Mutating a nanobody against a ribonuclease P protein

The starting design is a nanobody (VHH) that sits against the ribonuclease P protein component from Betaproteobacteria, using both its framework and its three CDR loops. Every structure and effect on binding described here is computed, and none is measured.

Target sequence: MPKSHRLRKANEFSSVIQFKCSASSEFLQIFAKPNNLAHSRLGLIVASKIEQLAAKRNRVKRLLRELFREQQRDLAGLDMVVRLRRPVIRDDSSRMIDEARALMLQLQRCCG

Starting nanobody: EVQLVESGGGLVQAGGSLRLSCVASGITISDYWMAWYRQPPGNERDWVATIFRENTYYADSVKGRFTVSRDNAKNTLYLQMNSLEPEDTATYYCWDGRNSIWGQGTLVTVSS

In silico complex, binder last:
């Protein structure tokens, strides 16, 4: 995922969260804010308090980045922050991805 | 065409019980995971319960009081809600994780 497609600074994360356009699921909370770009940007919050093993945090981040890459054209013009709410075991990964896809689509319709 | 139709909502006093139904058509509810969500007045929609295969999952706020189940012969998802509190007042939605389809919602009002 290219550097231009990432939210990197704390104020960028805060700006998206404070816009008050969000949706929640079993595993995720996703925030969105319109941007003035021809593409979308992604910020991830996968706290060690929620998932204690670094390898599992990295797997969650990788799966979400892969989904975001696939959805990039459909999400153009949005900054998104995705926060993990619950640990994801291997058997739950497909449900987490289904949730993420649904929430991103919902927010594209509501916030975009 | 996939459709989900919720019913069973209404006005109930605190401490009471309700059973919500979600009748599905165009899909077989046993083939994939299904969930209940709720949207309190003036708030975002949030996850309540999930059923997947032989497993059920619950939000902390409803655990021990709500039970999700399904009847495959009737293609119907249920939410049994016991010990209702005013904070449970919301429109309740059925969700199909595979197709990202929502029902129209059924209103539950819990009076004190």
């Amino acid at each position: 995922m290219p550097k231009s497609h990432r939210l990197r600074k704390a104020n960028e994360f805060s700006s998206v969260i404070q816009f008050k356009c969000s949706a929640s699921s079993e595993f995720l909370q996703i925030f969105a804010k319109p941007n003035n770009l021809a593409h979308s940007r992604l910020g991830l919050i996968v706290a060690s308090k929620i998932e204690q093993l670094a390898a599992k945090r990295n797997r969650v981040k990788r799966l979400l980045r892969e989904l975001f890459r696939e959805q990039q054209r459909d999400l153009a013009g949005l900054d998104m922050v995705v926060r993990l709410r619950r640990p994801v075991i291997r058997d739950d990964s497909s449900r987490m991805i289904d949730e993420a896809r649904a929430l991103m689509l919902q927010l594209q319709r509501c916030c975009g | 065409e996939v459709q989900l139709v919720e019913s069973g909502g209404g006005l109930v006093q605190a401490g009471g019980s309700l059973r919500l139904s979600c009748v599905a058509s165009g899909i077989t509810i046993s083939d994939y995971w299904m969930a209940w969500y709720r949207q309190p007045p003036g708030n975002e929609r949030d996850w309540v319960a999930t059923i997947f295969r032989e497993n059920t999952y619950y939000a902390d706020s409803v655990k021990g009081r709500f039970t999700v189940s399904r009847d495959n012969a009737k293609n119907t998802l249920y939410l049994q809600m016991n010990s209702l509190e005013p904070e449970d007042t919301a429109t309740y939605y059925c969700w199909d994780g595979r197709n990202s389809i929502w029902g129209q919602g059924t209103l539950v009002t819990v009076s004190s």

Residues are numbered sequentially along each chain, without an antibody numbering scheme. The nanobody's CDRs meet a helical stretch of the target: Tyr32 and Trp33 hydrogen-bond to target Asp98, Trp33 also lies against Arg95 and Glu99, Phe52 rests on Arg95, and Trp95 covers Glu99 and Ala102.

A target strand and nearby loops supply the rest of the site. Nanobody Thr50 hydrogen-bonds to target Glu26. From the framework, Tyr37 touches target Ser25, Glu44 hydrogen-bonds to Ser22, Asp46 forms a salt bridge with Arg85, and Trp47 lies against Ser25, Glu26 and Arg86. Each step mutates the current lead, meaning the best design so far.

1. What happens on mutating CDR2 phenylalanine 52 to tryptophan, where the original ring rests on target Arg95? Prediction: The mutation is expected to enhance affinity and is carried forward. Trp52 also lies against Arg95, and its broader, electron-rich ring may be a better partner for the positively charged side chain.

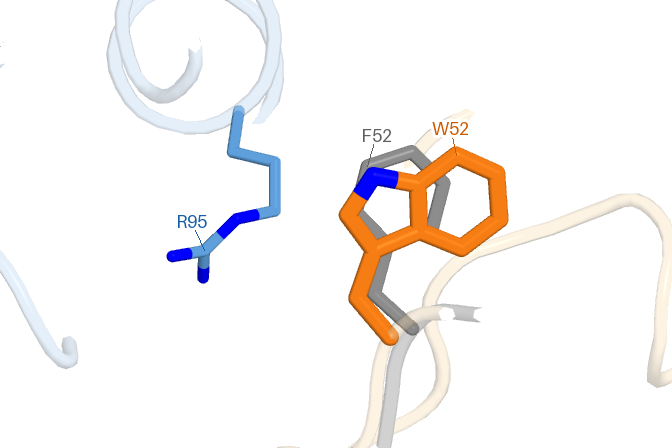
Phenylalanine 52 to tryptophan beside target Arg95, with the old side chain gray, the new one orange and the target's residues blue. These views use one predicted model apiece and draw its polar contacts as dashes; a bond that most other predictions lack is treated as absent in the text.

2. In CDR1, Trp33 contacts target Arg95, Asp98 and Glu99, with a hydrogen bond to Asp98. What follows from changing tryptophan 33 to glutamate? Prediction: Binding is predicted to diminish greatly, so Trp33 stays. No reliable placement emerges for the variant. It probably suffers both from losing the ring and from bringing a negative charge near two acidic residues.

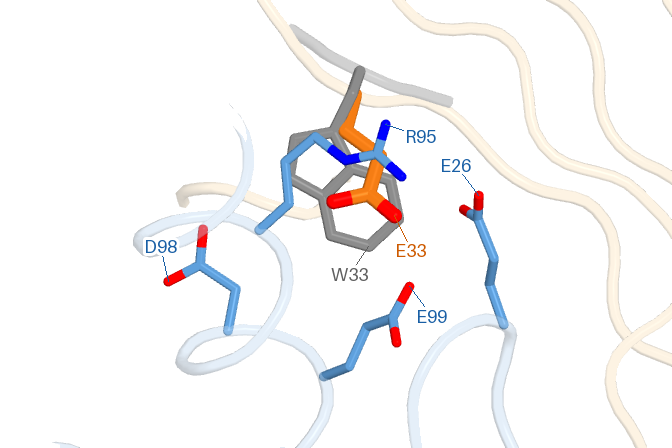
Tryptophan 33 to glutamate, with target Glu26, Arg95, Asp98 and Glu99.

3. Tyr57 in CDR2 only grazes target Glu26, Asp92 and Arg95. How does mutating tyrosine 57 to valine affect the design? Prediction: It is predicted to be strongly deleterious and is dropped. The binding arrangement becomes uncertain, suggesting that tyrosine contributes more than its light contacts imply and that a short, branched side chain cannot replace it.

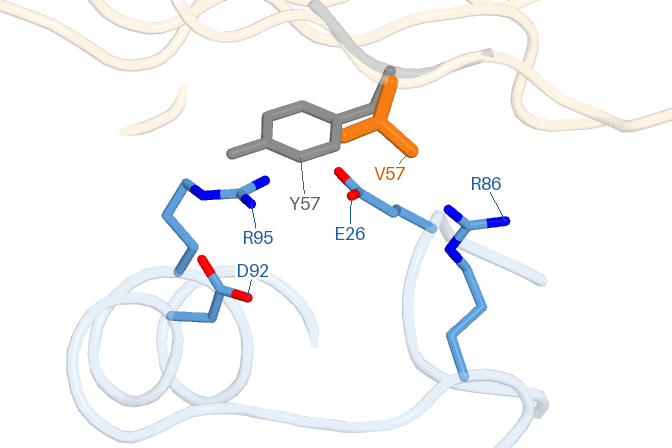
Tyrosine 57 to valine, overlaid on the earlier pose near target Glu26, Arg86, Asp92 and Arg95.

4. What about nanobody tryptophan 33 to phenylalanine, at the position spanning target Arg95, Asp98 and Glu99? Prediction: This is expected to reduce affinity, and the current lead stands. Phe33 keeps only the Arg95 contact. Elsewhere, nanobody Glu44 trades its hydrogen bond to Ser22 for contact with target Cys110, and Asp46 loses its salt bridge to Arg85. Tryptophan's breadth and ring NH both seem useful, and neither phenylalanine nor glutamate supplies them.

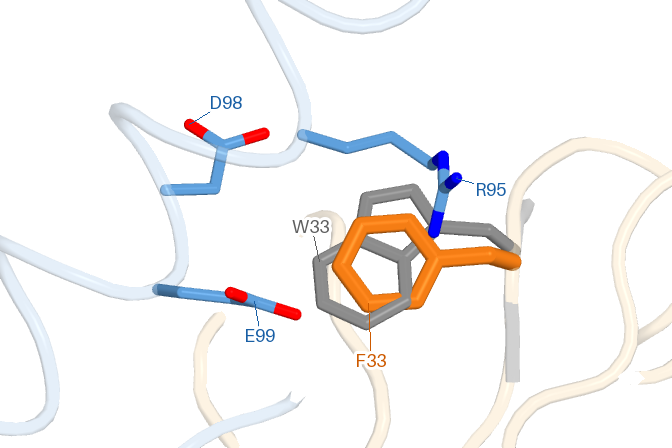
Tryptophan 33 to phenylalanine, with target Arg95, Asp98 and Glu99.

5. Gly97 in CDR3 brushes target Asp98. What is the effect of changing glycine 97 to asparagine? Prediction: A large reduction in affinity is expected, and the mutation is set aside. The complex cannot be modelled with confidence, so contacts offer no explanation. A polar amide may be hard to accommodate here.

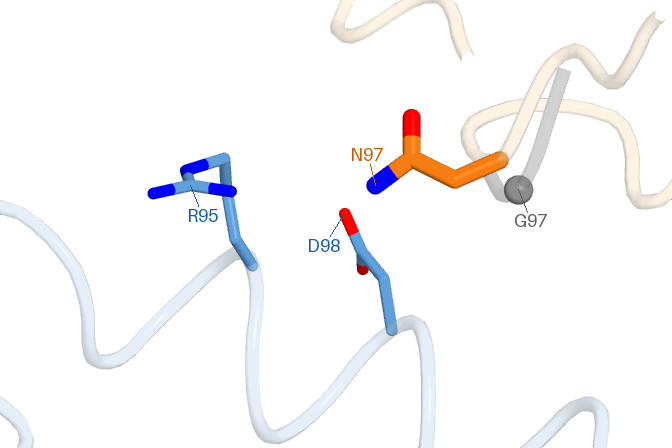
Glycine 97 to asparagine, overlaid on the earlier pose near target Arg95 and Asp98.

6. At that same light contact with target Asp98, how does glycine 97 to tyrosine fare? Prediction: It is predicted to diminish binding and is not kept. Tyr97 lies against Asp98 and hydrogen-bonds to it, so the new contacts do not explain the loss. Fitting the ring may carry a cost for the loop, although size cannot be everything, since the smaller asparagine fares worse.

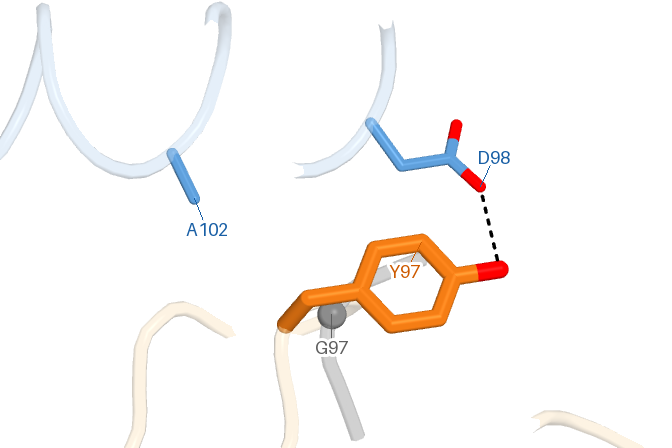
Glycine 97 to tyrosine, with target Asp98 and Ala102.

7. What comes of mutating nanobody tyrosine 57 to tryptophan, where the old ring skims target Glu26, Asp92 and Arg95? Prediction: The mutation is expected to reduce affinity sharply, so Tyr57 remains. The variant has no dependable pose. The larger ring may fit poorly, and aromatic character alone appears insufficient.

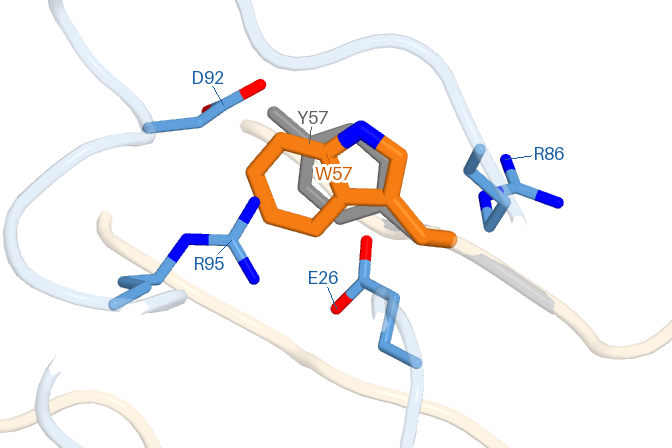
Tyrosine 57 to tryptophan, overlaid on the earlier pose near target Glu26, Arg86, Asp92 and Arg95.

8. Thr50 in CDR2 hydrogen-bonds to target Glu26. What does changing threonine 50 to arginine do? Prediction: A strongly deleterious effect is predicted, leaving the current lead unchanged. How the variant would sit is unclear. Although arginine complements Glu26 in charge, it may be too long for a space that suits threonine, and target Arg95 nearby could repel it.

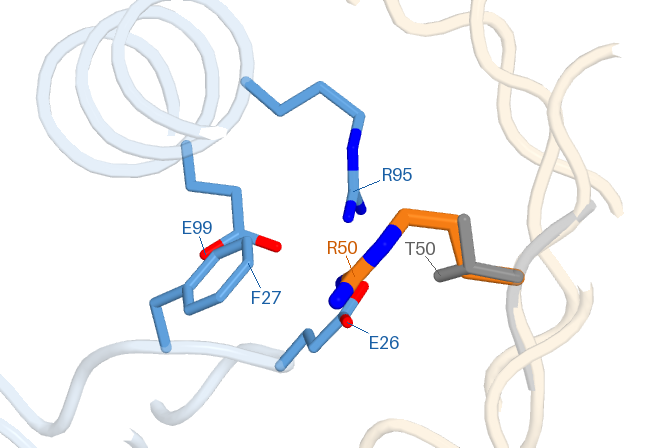
Threonine 50 to arginine, overlaid on the earlier pose near target Glu26, Phe27, Arg95 and Glu99.

9. How does the design respond to threonine 50 to lysine, again replacing the hydroxyl that bonds to target Glu26? Prediction: Lysine is predicted to diminish binding severely, and Thr50 is retained. Once more there is no trustworthy placement. Together, the two mutations suggest that a compact hydrogen-bonding group suits this site better than a long, positive one.

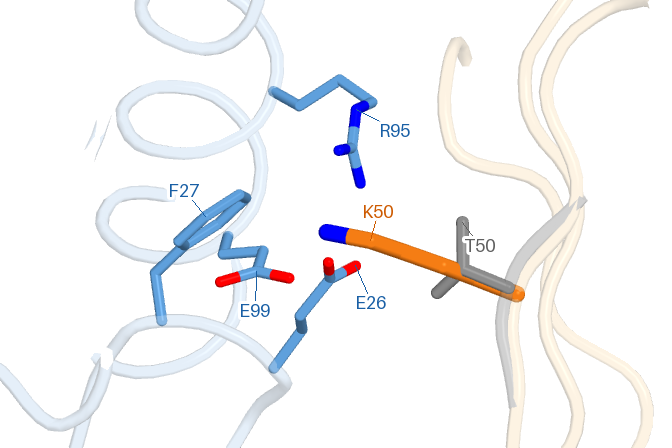
Threonine 50 to lysine, overlaid on the earlier pose near target Glu26, Phe27, Arg95 and Glu99.

10. Nanobody Tyr57 lightly touches target Glu26, Asp92 and Arg95. What results from tyrosine 57 to histidine? Prediction: The change is predicted to be deleterious and is discarded. His57 settles against Glu26, but its smaller, more polar ring may cover the surface toward Arg95 less well.

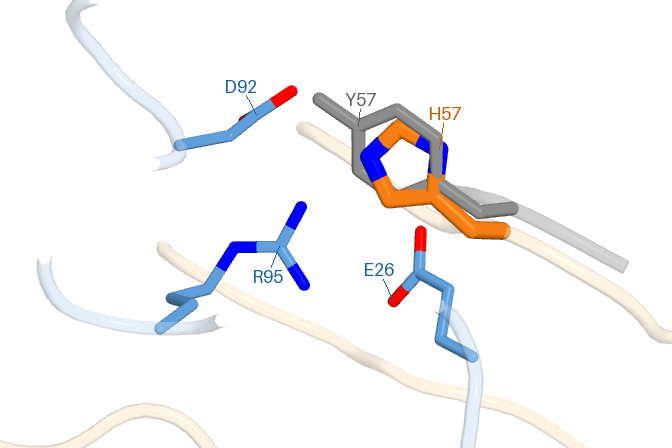
Tyrosine 57 to histidine, with target Glu26, Asp92 and Arg95.

11. Back in CDR3, what happens with glycine 97 to alanine, where the glycine just reaches target Asp98? Prediction: Alanine is predicted to boost binding and joins Trp52 in the current lead. Ala97 makes only faint contact with target Asp98 and Ala102. Its methyl group may instead help by steadying the loop, without the demands of asparagine's amide or tyrosine's ring.

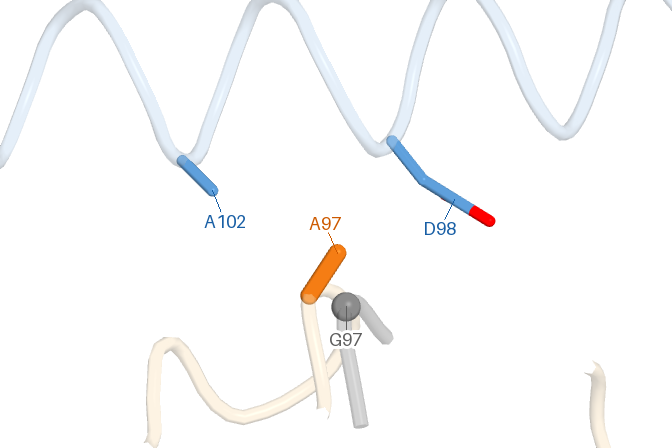
Glycine 97 to alanine, with target Asp98 and Ala102.

12. With Ala97 present, nanobody Tyr57 rests against target Arg95. How does tyrosine 57 to histidine fare in this setting? Prediction: Here it is expected to reduce affinity greatly, and tyrosine stays. His57 contacts and hydrogen-bonds to target Glu26, leaving Arg95. Nanobody Asp46 also loses its salt bridge to Arg85, and Trp95 its contact with Glu99. These losses probably outweigh the new bond.

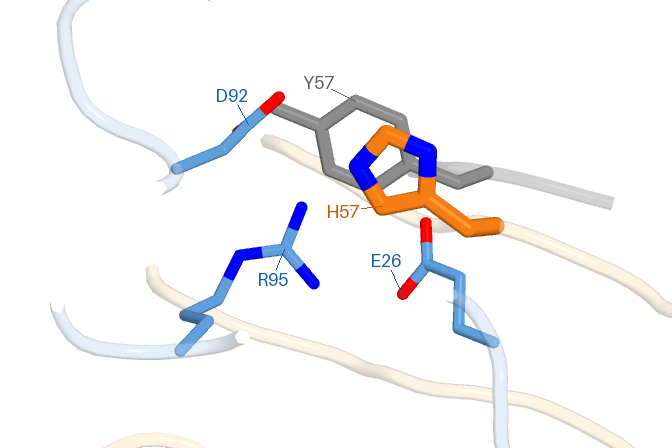
Tyrosine 57 to histidine in the Ala97 design, with target Glu26, Asp92 and Arg95.

13. Mutating tyrosine 57 to phenylalanine removes the hydroxyl from the ring lying on target Arg95. What is the effect? Prediction: Binding is predicted to diminish steeply, so the current lead holds. Phe57 contacts target Glu26 instead. Nanobody Arg45 and Trp47 gain backbone-to-backbone hydrogen bonds with target Ser24, and Trp95 gains contact with Asp98, but the Asp46 salt bridge to Arg85 is lost. The hydroxyl, missing from every replacement tried here, may help hold the ring and the wider interface in position.

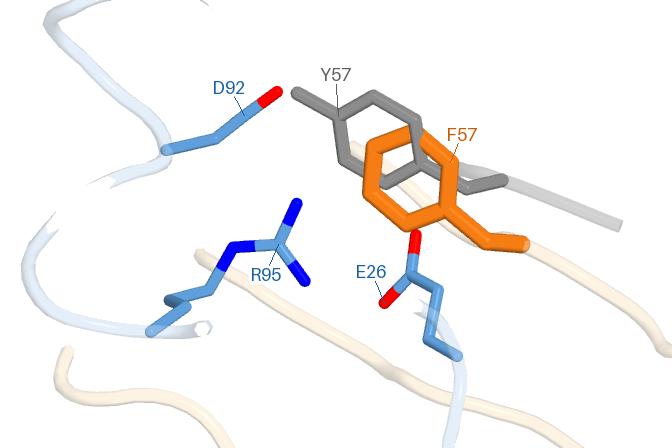
Tyrosine 57 to phenylalanine, with target Glu26, Asp92 and Arg95.

14. In the current lead, CDR1 Tyr32 has no consistent contact with the target. What follows from tyrosine 32 to phenylalanine? Prediction: This is predicted to be highly deleterious and is not adopted. The variant cannot be placed reliably, and the current lead's contacts do not say why. Tyr32 does hydrogen-bond to target Asp98 in the starting design, so its hydroxyl may still matter.

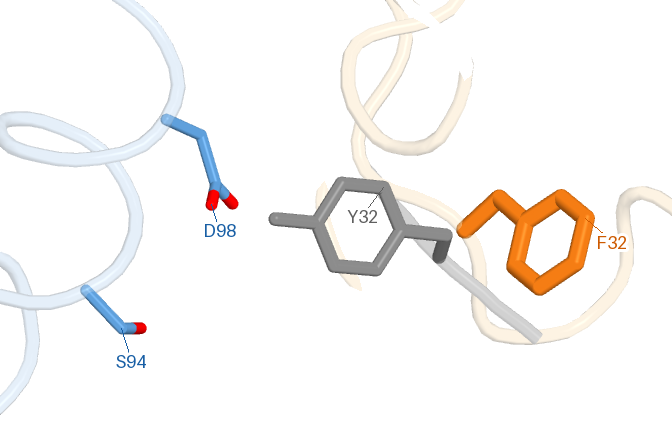
Tyrosine 32 to phenylalanine, overlaid on the earlier pose near target Ser94 and Asp98.

15. Ser100 in CDR3 makes glancing contact with target Ala102. What does serine 100 to asparagine do? Prediction: It is expected to enhance affinity, and this variant becomes the current lead. Asn100 sits more fully against Ala102, probably because the longer side chain closes a small gap to the helix.

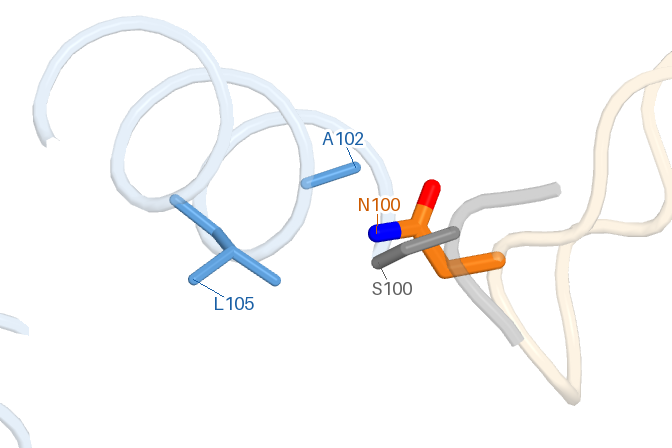
Serine 100 to asparagine, with target Ala102 and Leu105.

16. Nanobody Arg98, also in CDR3, has no lasting partner on the target. How does arginine 98 to lysine compare? Prediction: The exchange is predicted to be roughly neutral, and Arg98 is kept. Lys98 likewise finds no stable contact, so swapping one positive side chain for another probably leaves the interface undisturbed.

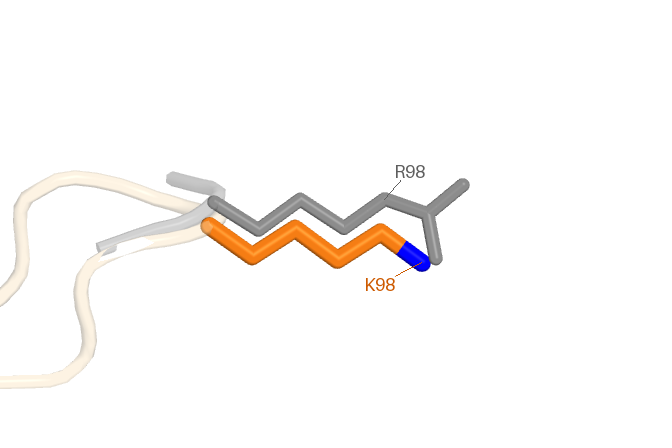
Arginine 98 to lysine, with no target residue near enough to be drawn.

The best design overall combines phenylalanine 52 to tryptophan, glycine 97 to alanine and serine 100 to asparagine. Together they are expected to enhance affinity greatly over the start, and the interface is modelled with confidence.

Final nanobody: EVQLVESGGGLVQAGGSLRLSCVASGITISDYWMAWYRQPPGNERDWVATIWRENTYYADSVKGRFTVSRDNAKNTLYLQMNSLEPEDTATYYCWDARNNIWGQGTLVTVSS

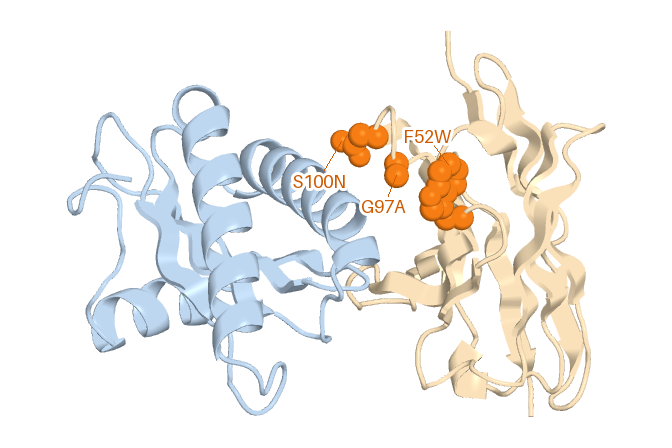
The whole final complex, with the target pale blue, the nanobody pale orange and the side chains that differ from the start as orange spheres.

Against this target, the predictions favor aromatic side chains along the helix, several of them able to hydrogen-bond. In the final nanobody, Tyr32 and Trp33 both bond to target Asp98, Trp33 and Tyr57 lie against Arg95, and Trp95 covers Glu99 and Ala102. Compact Thr50 bonds to target Glu26 and also touches Arg95. In the framework, aromatic Tyr37 and Trp47 cover the loop around target Ser25, while acidic Glu44 and Asp46 pair with Ser22 and Arg85.

The predictions also favor a small alanine at nanobody position 97, an asparagine reaching target Ala102 from position 100, and tryptophan at 52, although that ring is not among the final design's main contacts. They argue against long, positive side chains at 50, glutamate or phenylalanine at 33, asparagine or tyrosine at 97, and giving up the tyrosine at 32 or 57, even for phenylalanine.